# Changing a nanobody against ribosomal protein uL22

The binder covers a surface of bacterial uL22, a protein of the large ribosomal subunit, made of helices, adjoining loops and a short stretch of strand. Lysines and arginines lie among exposed hydrophobic side chains there.

Target sequence: MEFTAKQNNIRVSPQKLRLLVDLVRGKNVQKAIDEMHFSTKKLSKTVEKLLKSAVNNASQSRGVNLDNLYVKRAFVGKGPTMKRFMTRARGGASNILKRSSHITVILDEKQ

Starting nanobody: QVQLQESGGGLVQAGGSLRLSCAASGSSIRIEIWGWYRQAPGKLRELVAAIDDDGNPFYADSVKGRFTISRDNAKNTVYLQMNSLKAEDTAVYYCNAVGEYDGDDYSYWGQGTQVTVSS

A model of the two together, with the target as the first chain:
């Protein structure tokens, strides 16, 4: 039985988030949460929070052994990209891109 | 534009060690996260290790305790020390660098270096 958590419109680029997502894929979910918890980066806290949400979803089902949950799938999608226009002090102008991401994690019980 | 060059691959006996290096070159480079991936024939590319700009390492379970990732920011270089190598570690190893410049992210990949572990 699979347990899903999603978060959309994370103000982090897909490239940065994908590295952490690639790291947690296949791991025991509690191990993954612990690793993210001890990191001081905001990015790690985002992944930690999502993993905890998926575990909470699993806890609502009868007969699920939470210690056997692992990250079966995890993936990052591109979210909206916003352009910010900024005038530079020496008479130039530039566009600044603010990228966002969607993240999905799917847990399953290891047999 | 950033270019990544891996080195240090080769043939090694099971139980042996190799140290991979990956150096970034190019103007205005600031690497936030380094990653090492590997791809064996017929398999998907998988993350092996990553290290953030504070030096916090992350490892795949299959290599934890055997591999060590480190970085030298002055040289824009990441290292992967691989100890207690097993035949299952045979793969092409790729470095990945993710950084930010002027509000946008850049992700760069090396060409790959072959690691072959014989029994």

All structures and binding effects here are model predictions, and experiments might disagree. Numbering is sequential along each chain, rather than by an antibody scheme. Each step changes the parent, meaning the best binder so far.

## Step 1: Ile33Thr, Tyr59Thr, Gly103Asn, Asp104Tyr

Carrying these four changes, the binder is predicted to attach less firmly. It has no reliable pose, so only the old contacts offer clues. Ile33 in CDR1 rests on target Leu19, and Asp104 in CDR3 forms a salt bridge with target Arg99. Giving up both a hydrophobic contact and a charge pair may be the cost.

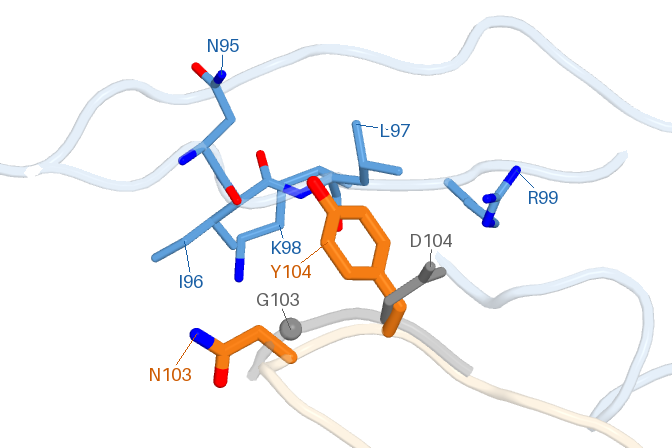
Asp104Tyr and Gly103Asn on the parent's pose near target Leu97 and Arg99, with old side chains gray, new ones orange and target residues blue. Here and below, any dashes link polar atoms that lie close in one sampled model; only those that persist from model to model count as bonds in the text.

## Step 2: Asp102Phe, Asp105Glu, Ser107Tyr

In silico, this variant's affinity declines relative to the parent, and its placement is uncertain. In the parent's CDR3, Asp102 pairs with target Arg88, Asp105 engages target Ser13 and Lys16, and Ser107 touches target Gln15. Three larger side chains may crowd this loop.

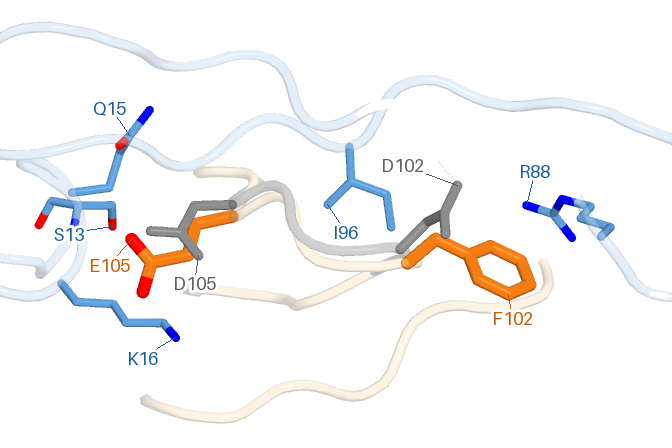
Asp105Glu and Asp102Phe on the parent's pose near target Ser13, Lys16 and Arg88.

## Step 3: Ile33Leu, Val98Gly, Asp102His

With these changes, the binder is expected to bind less strongly, and no dependable pose emerges. Val98 in CDR3 sits against target Gln15, Lys16 and Leu19. Glycine could leave a hollow there, although its effect is not isolated.

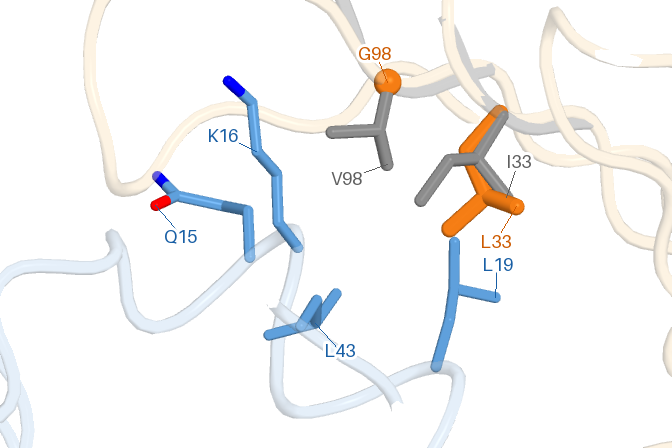
Ile33Leu and Val98Gly on the parent's pose near target Gln15, Lys16 and Leu19.

## Step 4: Glu32Leu, Phe58Glu, Asp105Glu

In this variant, predicted recognition of the target is poorer than in the parent. The model cannot settle on a pose. Leucine cannot keep Glu32's salt bridge to target Lys16, and glutamate puts a charge where Phe58 meets target Leu23 and Met36. Either could hurt.

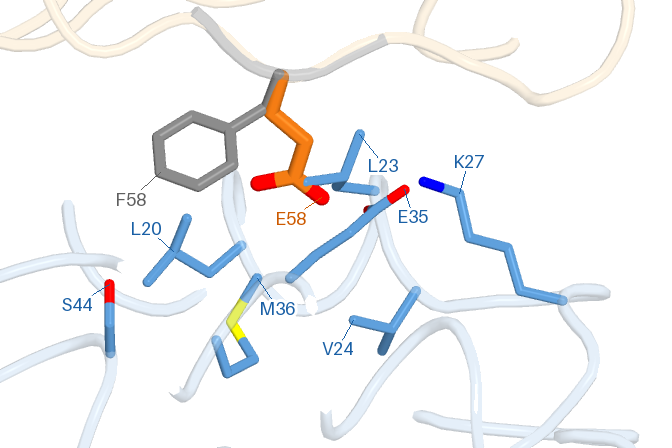
Phe58Glu on the parent's pose near target Leu23, Glu35 and Met36.

## Step 5: Ile33Leu, Asp54Glu, Val98Ile, Asp102Arg

With these four changes, the binder likely ranks above the parent. Ile98 keeps valine's contacts with target Gln15, Lys16 and Leu19, perhaps filling the space better. Leu33 shifts from target Leu19 to Lys16, and Asp105 gains a backbone hydrogen bond to target Gln15.

Glu54 loses the salt bridge to target Lys41, while Arg102 sits near the like-charged target Arg88. Those charge pairs therefore seem dispensable. All four changes carry forward.

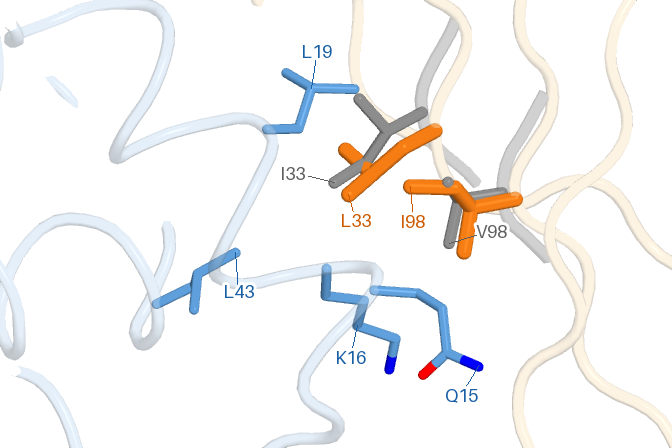
Val98Ile and Ile33Leu beside target Gln15, Lys16, Leu19 and Leu43.

## Step 6: Asp52Ser, Phe58Gly, Ser107Glu

By the model's reckoning, this variant is a much stronger binder than the parent. Asp52 only grazes target Lys41, whereas Ser52 lies against target Phe38 and hydrogen-bonds to its backbone. Its CDR2 neighbours join in: Ala50 meets target Phe38, and Glu54 and Asn56 bond to the backbone of target Thr40 and His37, respectively.

Gly58 gives up phenylalanine's packing, possibly letting the loop settle closer, and Glu107 only brushes target Gln15. All three changes are kept.

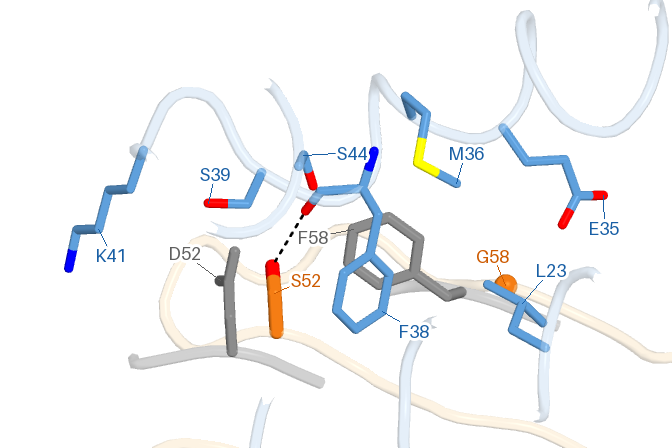
Phe58Gly and Asp52Ser beside target Leu23, Met36, Phe38 and Lys41.

## Step 7: Ser28Asp, Ser52Asp, Glu54Asp, Asn56Gly

Carrying these changes, the binder is predicted to attach far less firmly. Asp54 forms a salt bridge with target Lys41, but positions 52, 54 and 56 all lose their hydrogen bonds to the target backbone. One charge pair is apparently a poor trade for that network. Position 28 makes no lasting contact either way.

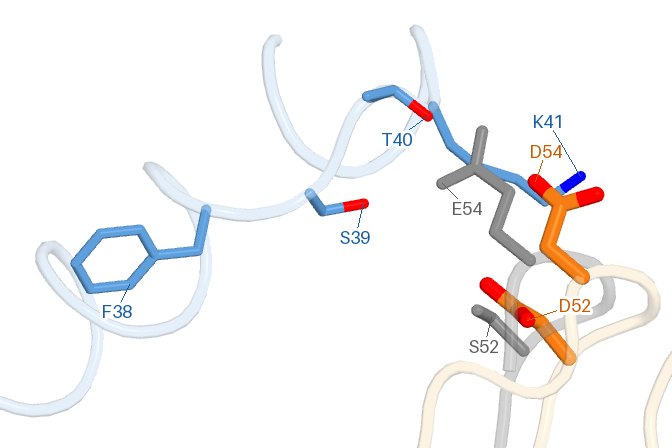
Glu54Asp and Ser52Asp beside target Phe38, Thr40 and Lys41.

## Step 8: Ile31Val, Glu32Asp, Ser52Asp, Asp104Glu

This variant's computed affinity falls steeply relative to the parent. The swapped acids at 32 and 104 keep their salt bridges, and position 31 stays off the interface. Suspicion falls on Asp52, which leaves target Phe38 as Glu54 and Asn56 lose bonds to the target backbone.

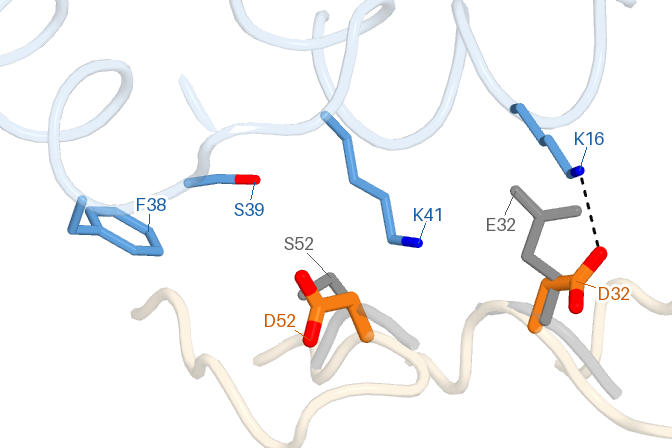
Ser52Asp and Glu32Asp beside target Lys16, Phe38 and Ser39.

## Step 9: Glu32Asp, Ser52Asp, Glu54Asp, Asp104Glu

With these changes, the binder is expected to bind much less strongly. No trustworthy pose shows why, but Ser52 and Glu54, both bonded to the target backbone in the parent, are replaced together.

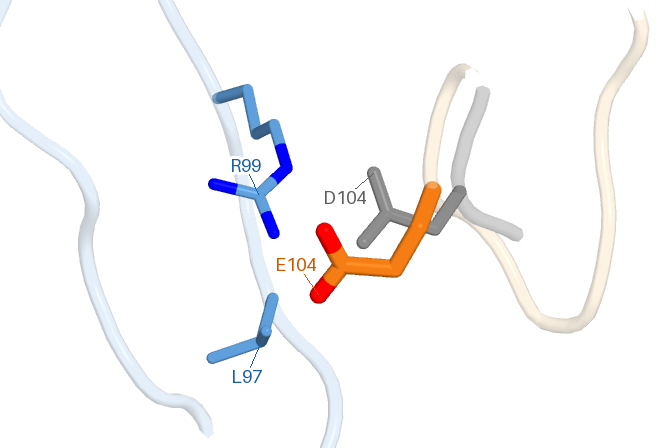
Asp104Glu on the parent's pose near target Leu97 and Arg99.

## Step 10: Tyr101Val

In the Tyr101Val variant, predicted recognition improves over the parent. Neither side chain at this CDR3 position holds a steady contact with the target. Glu107 now rests on target Gln15, hinting at a loop adjustment, but the contacts do not really explain the gain. Val101 carries forward.

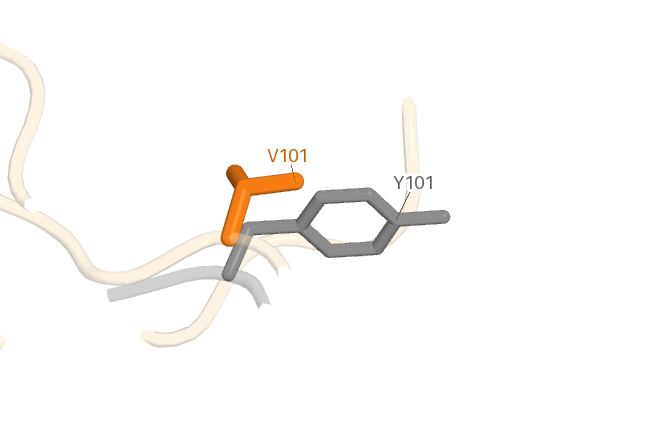
Tyr101Val, with no target residue close enough to draw.

## Step 11: Gly35Tyr, Glu54Gln, Glu107Thr

With these changes, the binder likely ranks far below the parent, and it lacks a convincing pose. Gly35 lies just within reach of target Leu19, where a tyrosine ring may not fit. Glu54's bonds to target Thr40 could also suffer.

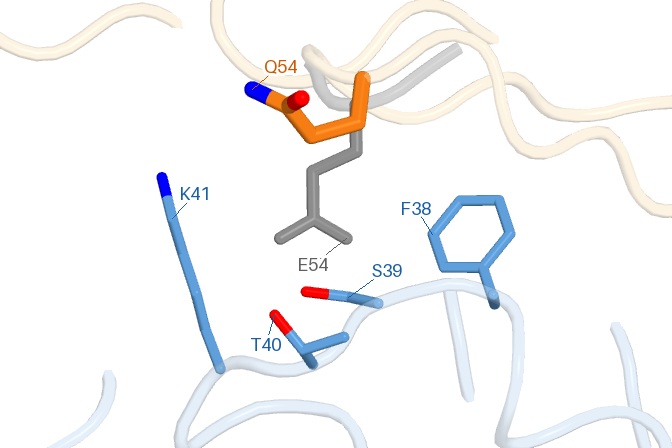
Glu54Gln on the parent's pose near target Thr40 and Lys41.

## Step 12: Ile51Gly, Tyr59Arg, Glu107Asn

By the model's reckoning, this variant is a much weaker binder. Positions 59 and 107 keep their contacts, but Ala50 leaves target Leu19 and Phe38, and Ser52 loses its bond to target Phe38. Ile51 hardly touches the target, so it may instead brace CDR2 in a way glycine cannot.

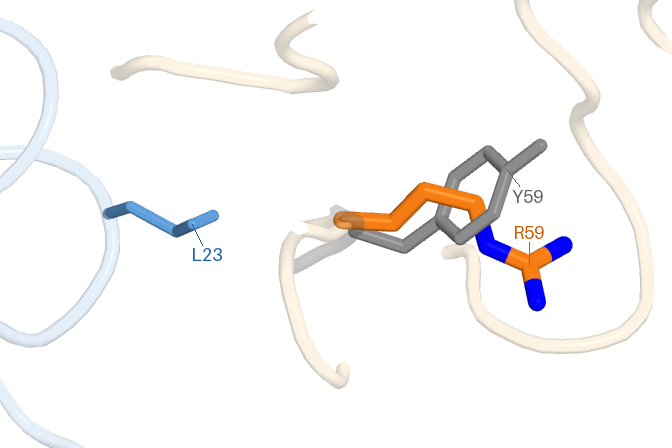
Tyr59Arg near target Leu23.

## Step 13: Leu33Gly, Asn56Ser, Tyr59Val

Carrying these changes, the binder is predicted to attach far less firmly. It adopts a different pose, with the changed positions near target Phe85, Thr87 and Gly91. Losing Leu33's packing on target Lys16 and Leu19 along with Asn56's hydrogen bonds may undermine the original one.

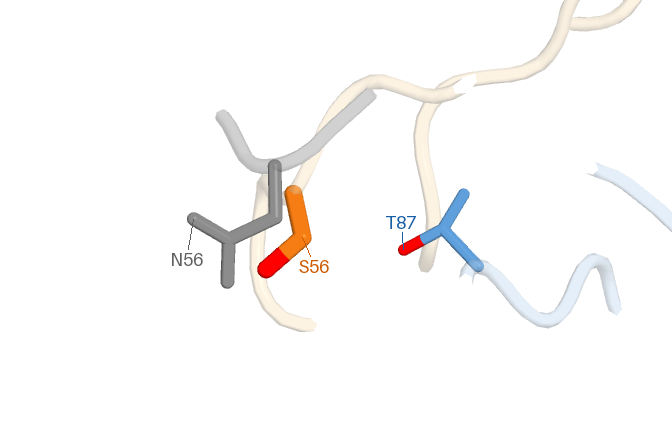
Asn56Ser near target Thr87, with the parent laid onto the new pose.

## Step 14: Tyr59Leu

In silico, the Tyr59Leu variant's affinity is about on par with the parent. Position 59 bonds to target Lys27 through its own backbone, which leucine does too, so the ring seems unnecessary. The parent keeps its tyrosine.

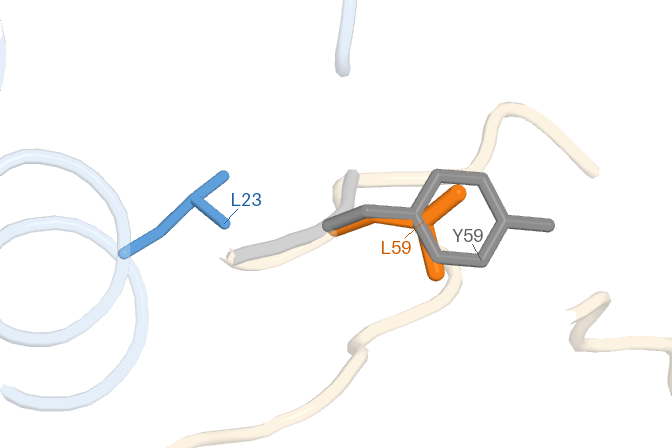
Tyr59Leu near target Leu23.

## Step 15: Leu33Ile, Ser52Asp, Ile98Val

With these three reversions, the binder is expected to bind much less strongly. Ile33 keeps leucine's contacts, but the shorter Val98 retains only target Gln15. Asp52 makes no stable contact, and Glu54 loses its bond to the backbone of target Thr40. Both the helix packing and CDR2 appear to suffer.

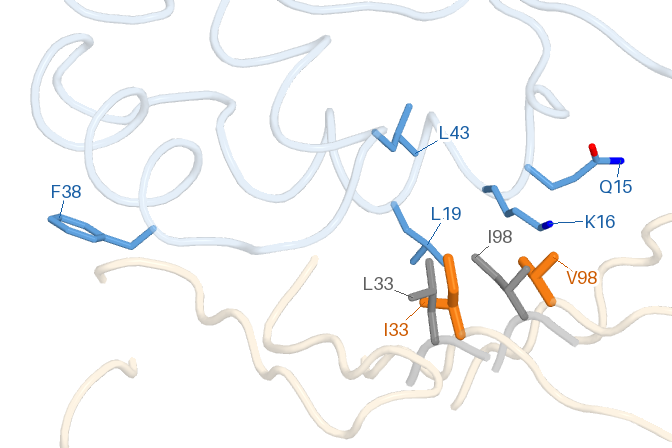
Leu33Ile and Ile98Val beside target Gln15, Lys16 and Leu19.

## Step 16: Glu32Asp, Asn56Gly, Arg102Gly, Asp104Glu

In this variant, predicted recognition is far poorer than in the parent. Gly56 bonds to target His37 through its backbone but loses target Phe38, and Glu54's bond to the backbone of target Thr40 goes too. Glu104 no longer pairs with target Arg99. These losses seem likelier causes than positions 32 and 102, whose contacts are unchanged.

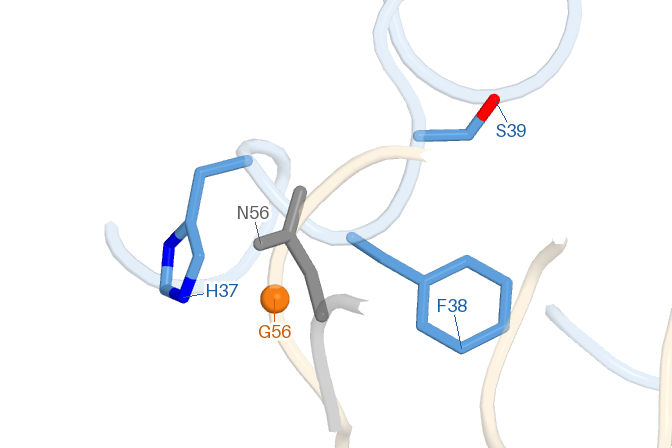
Asn56Gly beside target His37, Phe38 and Ser39.

## Step 17: Glu32Tyr, Leu33Phe, Asp105Arg

With these changes, the binder likely ranks far below the parent, and no clear pose is found. Both acids that pair with target Lys16 are gone, and one becomes an arginine that would probably repel it.

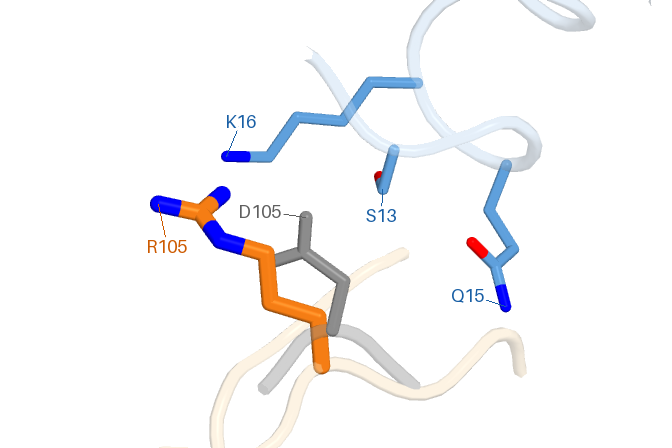
Asp105Arg on the parent's pose near target Ser13, Gln15 and Lys16.

## Step 18: Ser52Asp

By the model's reckoning, the Ser52Asp variant is a much weaker binder. Asp52 still touches target Phe38, but its hydrogen bond moves to the backbone of target Ser39. Glu54 and Asn56 lose their bonds to the backbone of target Thr40, His37 and Phe38.

This change alone is enough for a large predicted loss. Serine's small, neutral hydroxyl probably fits against the target backbone where a charged carboxylate displaces the loop.

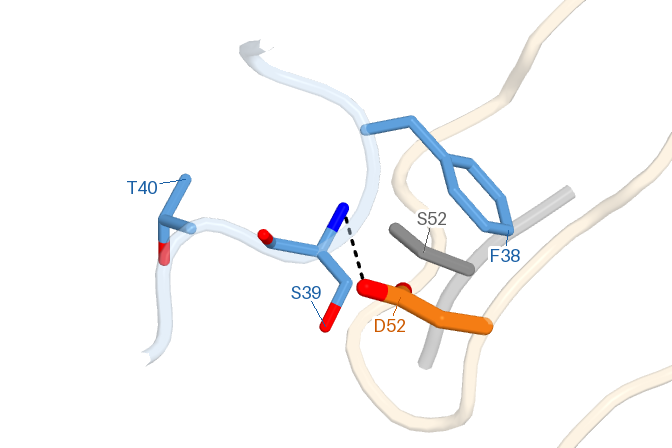
Ser52Asp beside target Phe38, Ser39 and Thr40.

## The overall best design

The step 10 design is predicted to bind far better than the start, with a confidently modelled interface. It carries Ile33Leu, Asp52Ser, Asp54Glu, Phe58Gly, Val98Ile, Tyr101Val, Asp102Arg and Ser107Glu.

Final sequence: QVQLQESGGGLVQAGGSLRLSCAASGSSIRIELWGWYRQAPGKLRELVAAISDEGNPGYADSVKGRFTISRDNAKNTVYLQMNSLKAEDTAVYYCNAIGEVRGDDYEYWGQGTQVTVSS

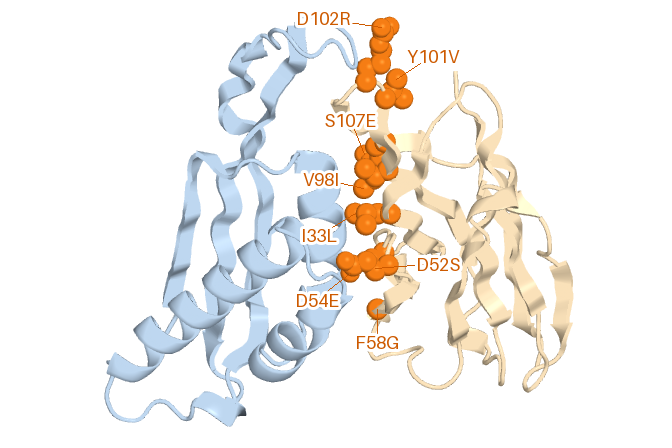
The final complex, with the target pale blue, the binder pale orange and side chains that differ from the start as orange spheres.

## What this target wants

The predictions favor a CDR2 that hydrogen-bonds to the target backbone at His37, Phe38 and Thr40. Small, neutral Ser52 has the clearest support, accompanied by Glu54 and Asn56, with Ala50 against target Phe38.

They also favor aliphatic side chains, Leu33 and Ile98, over target Lys16 and Leu19, while framework Tyr37 and Leu47 cover target Asp22 and Leu23. Acids at binder positions 32 and 105 pair with target Lys16, and Asp104 with target Arg99. Position 59 accepts leucine, and valine is preferred to tyrosine at 101.

Above all, the predictions argue against aspartate at 52. More tentatively, since these changes come in groups, they disfavor glycine at 33, 51, 56 or 98, bulk at 35, and removing the acids around target Lys16.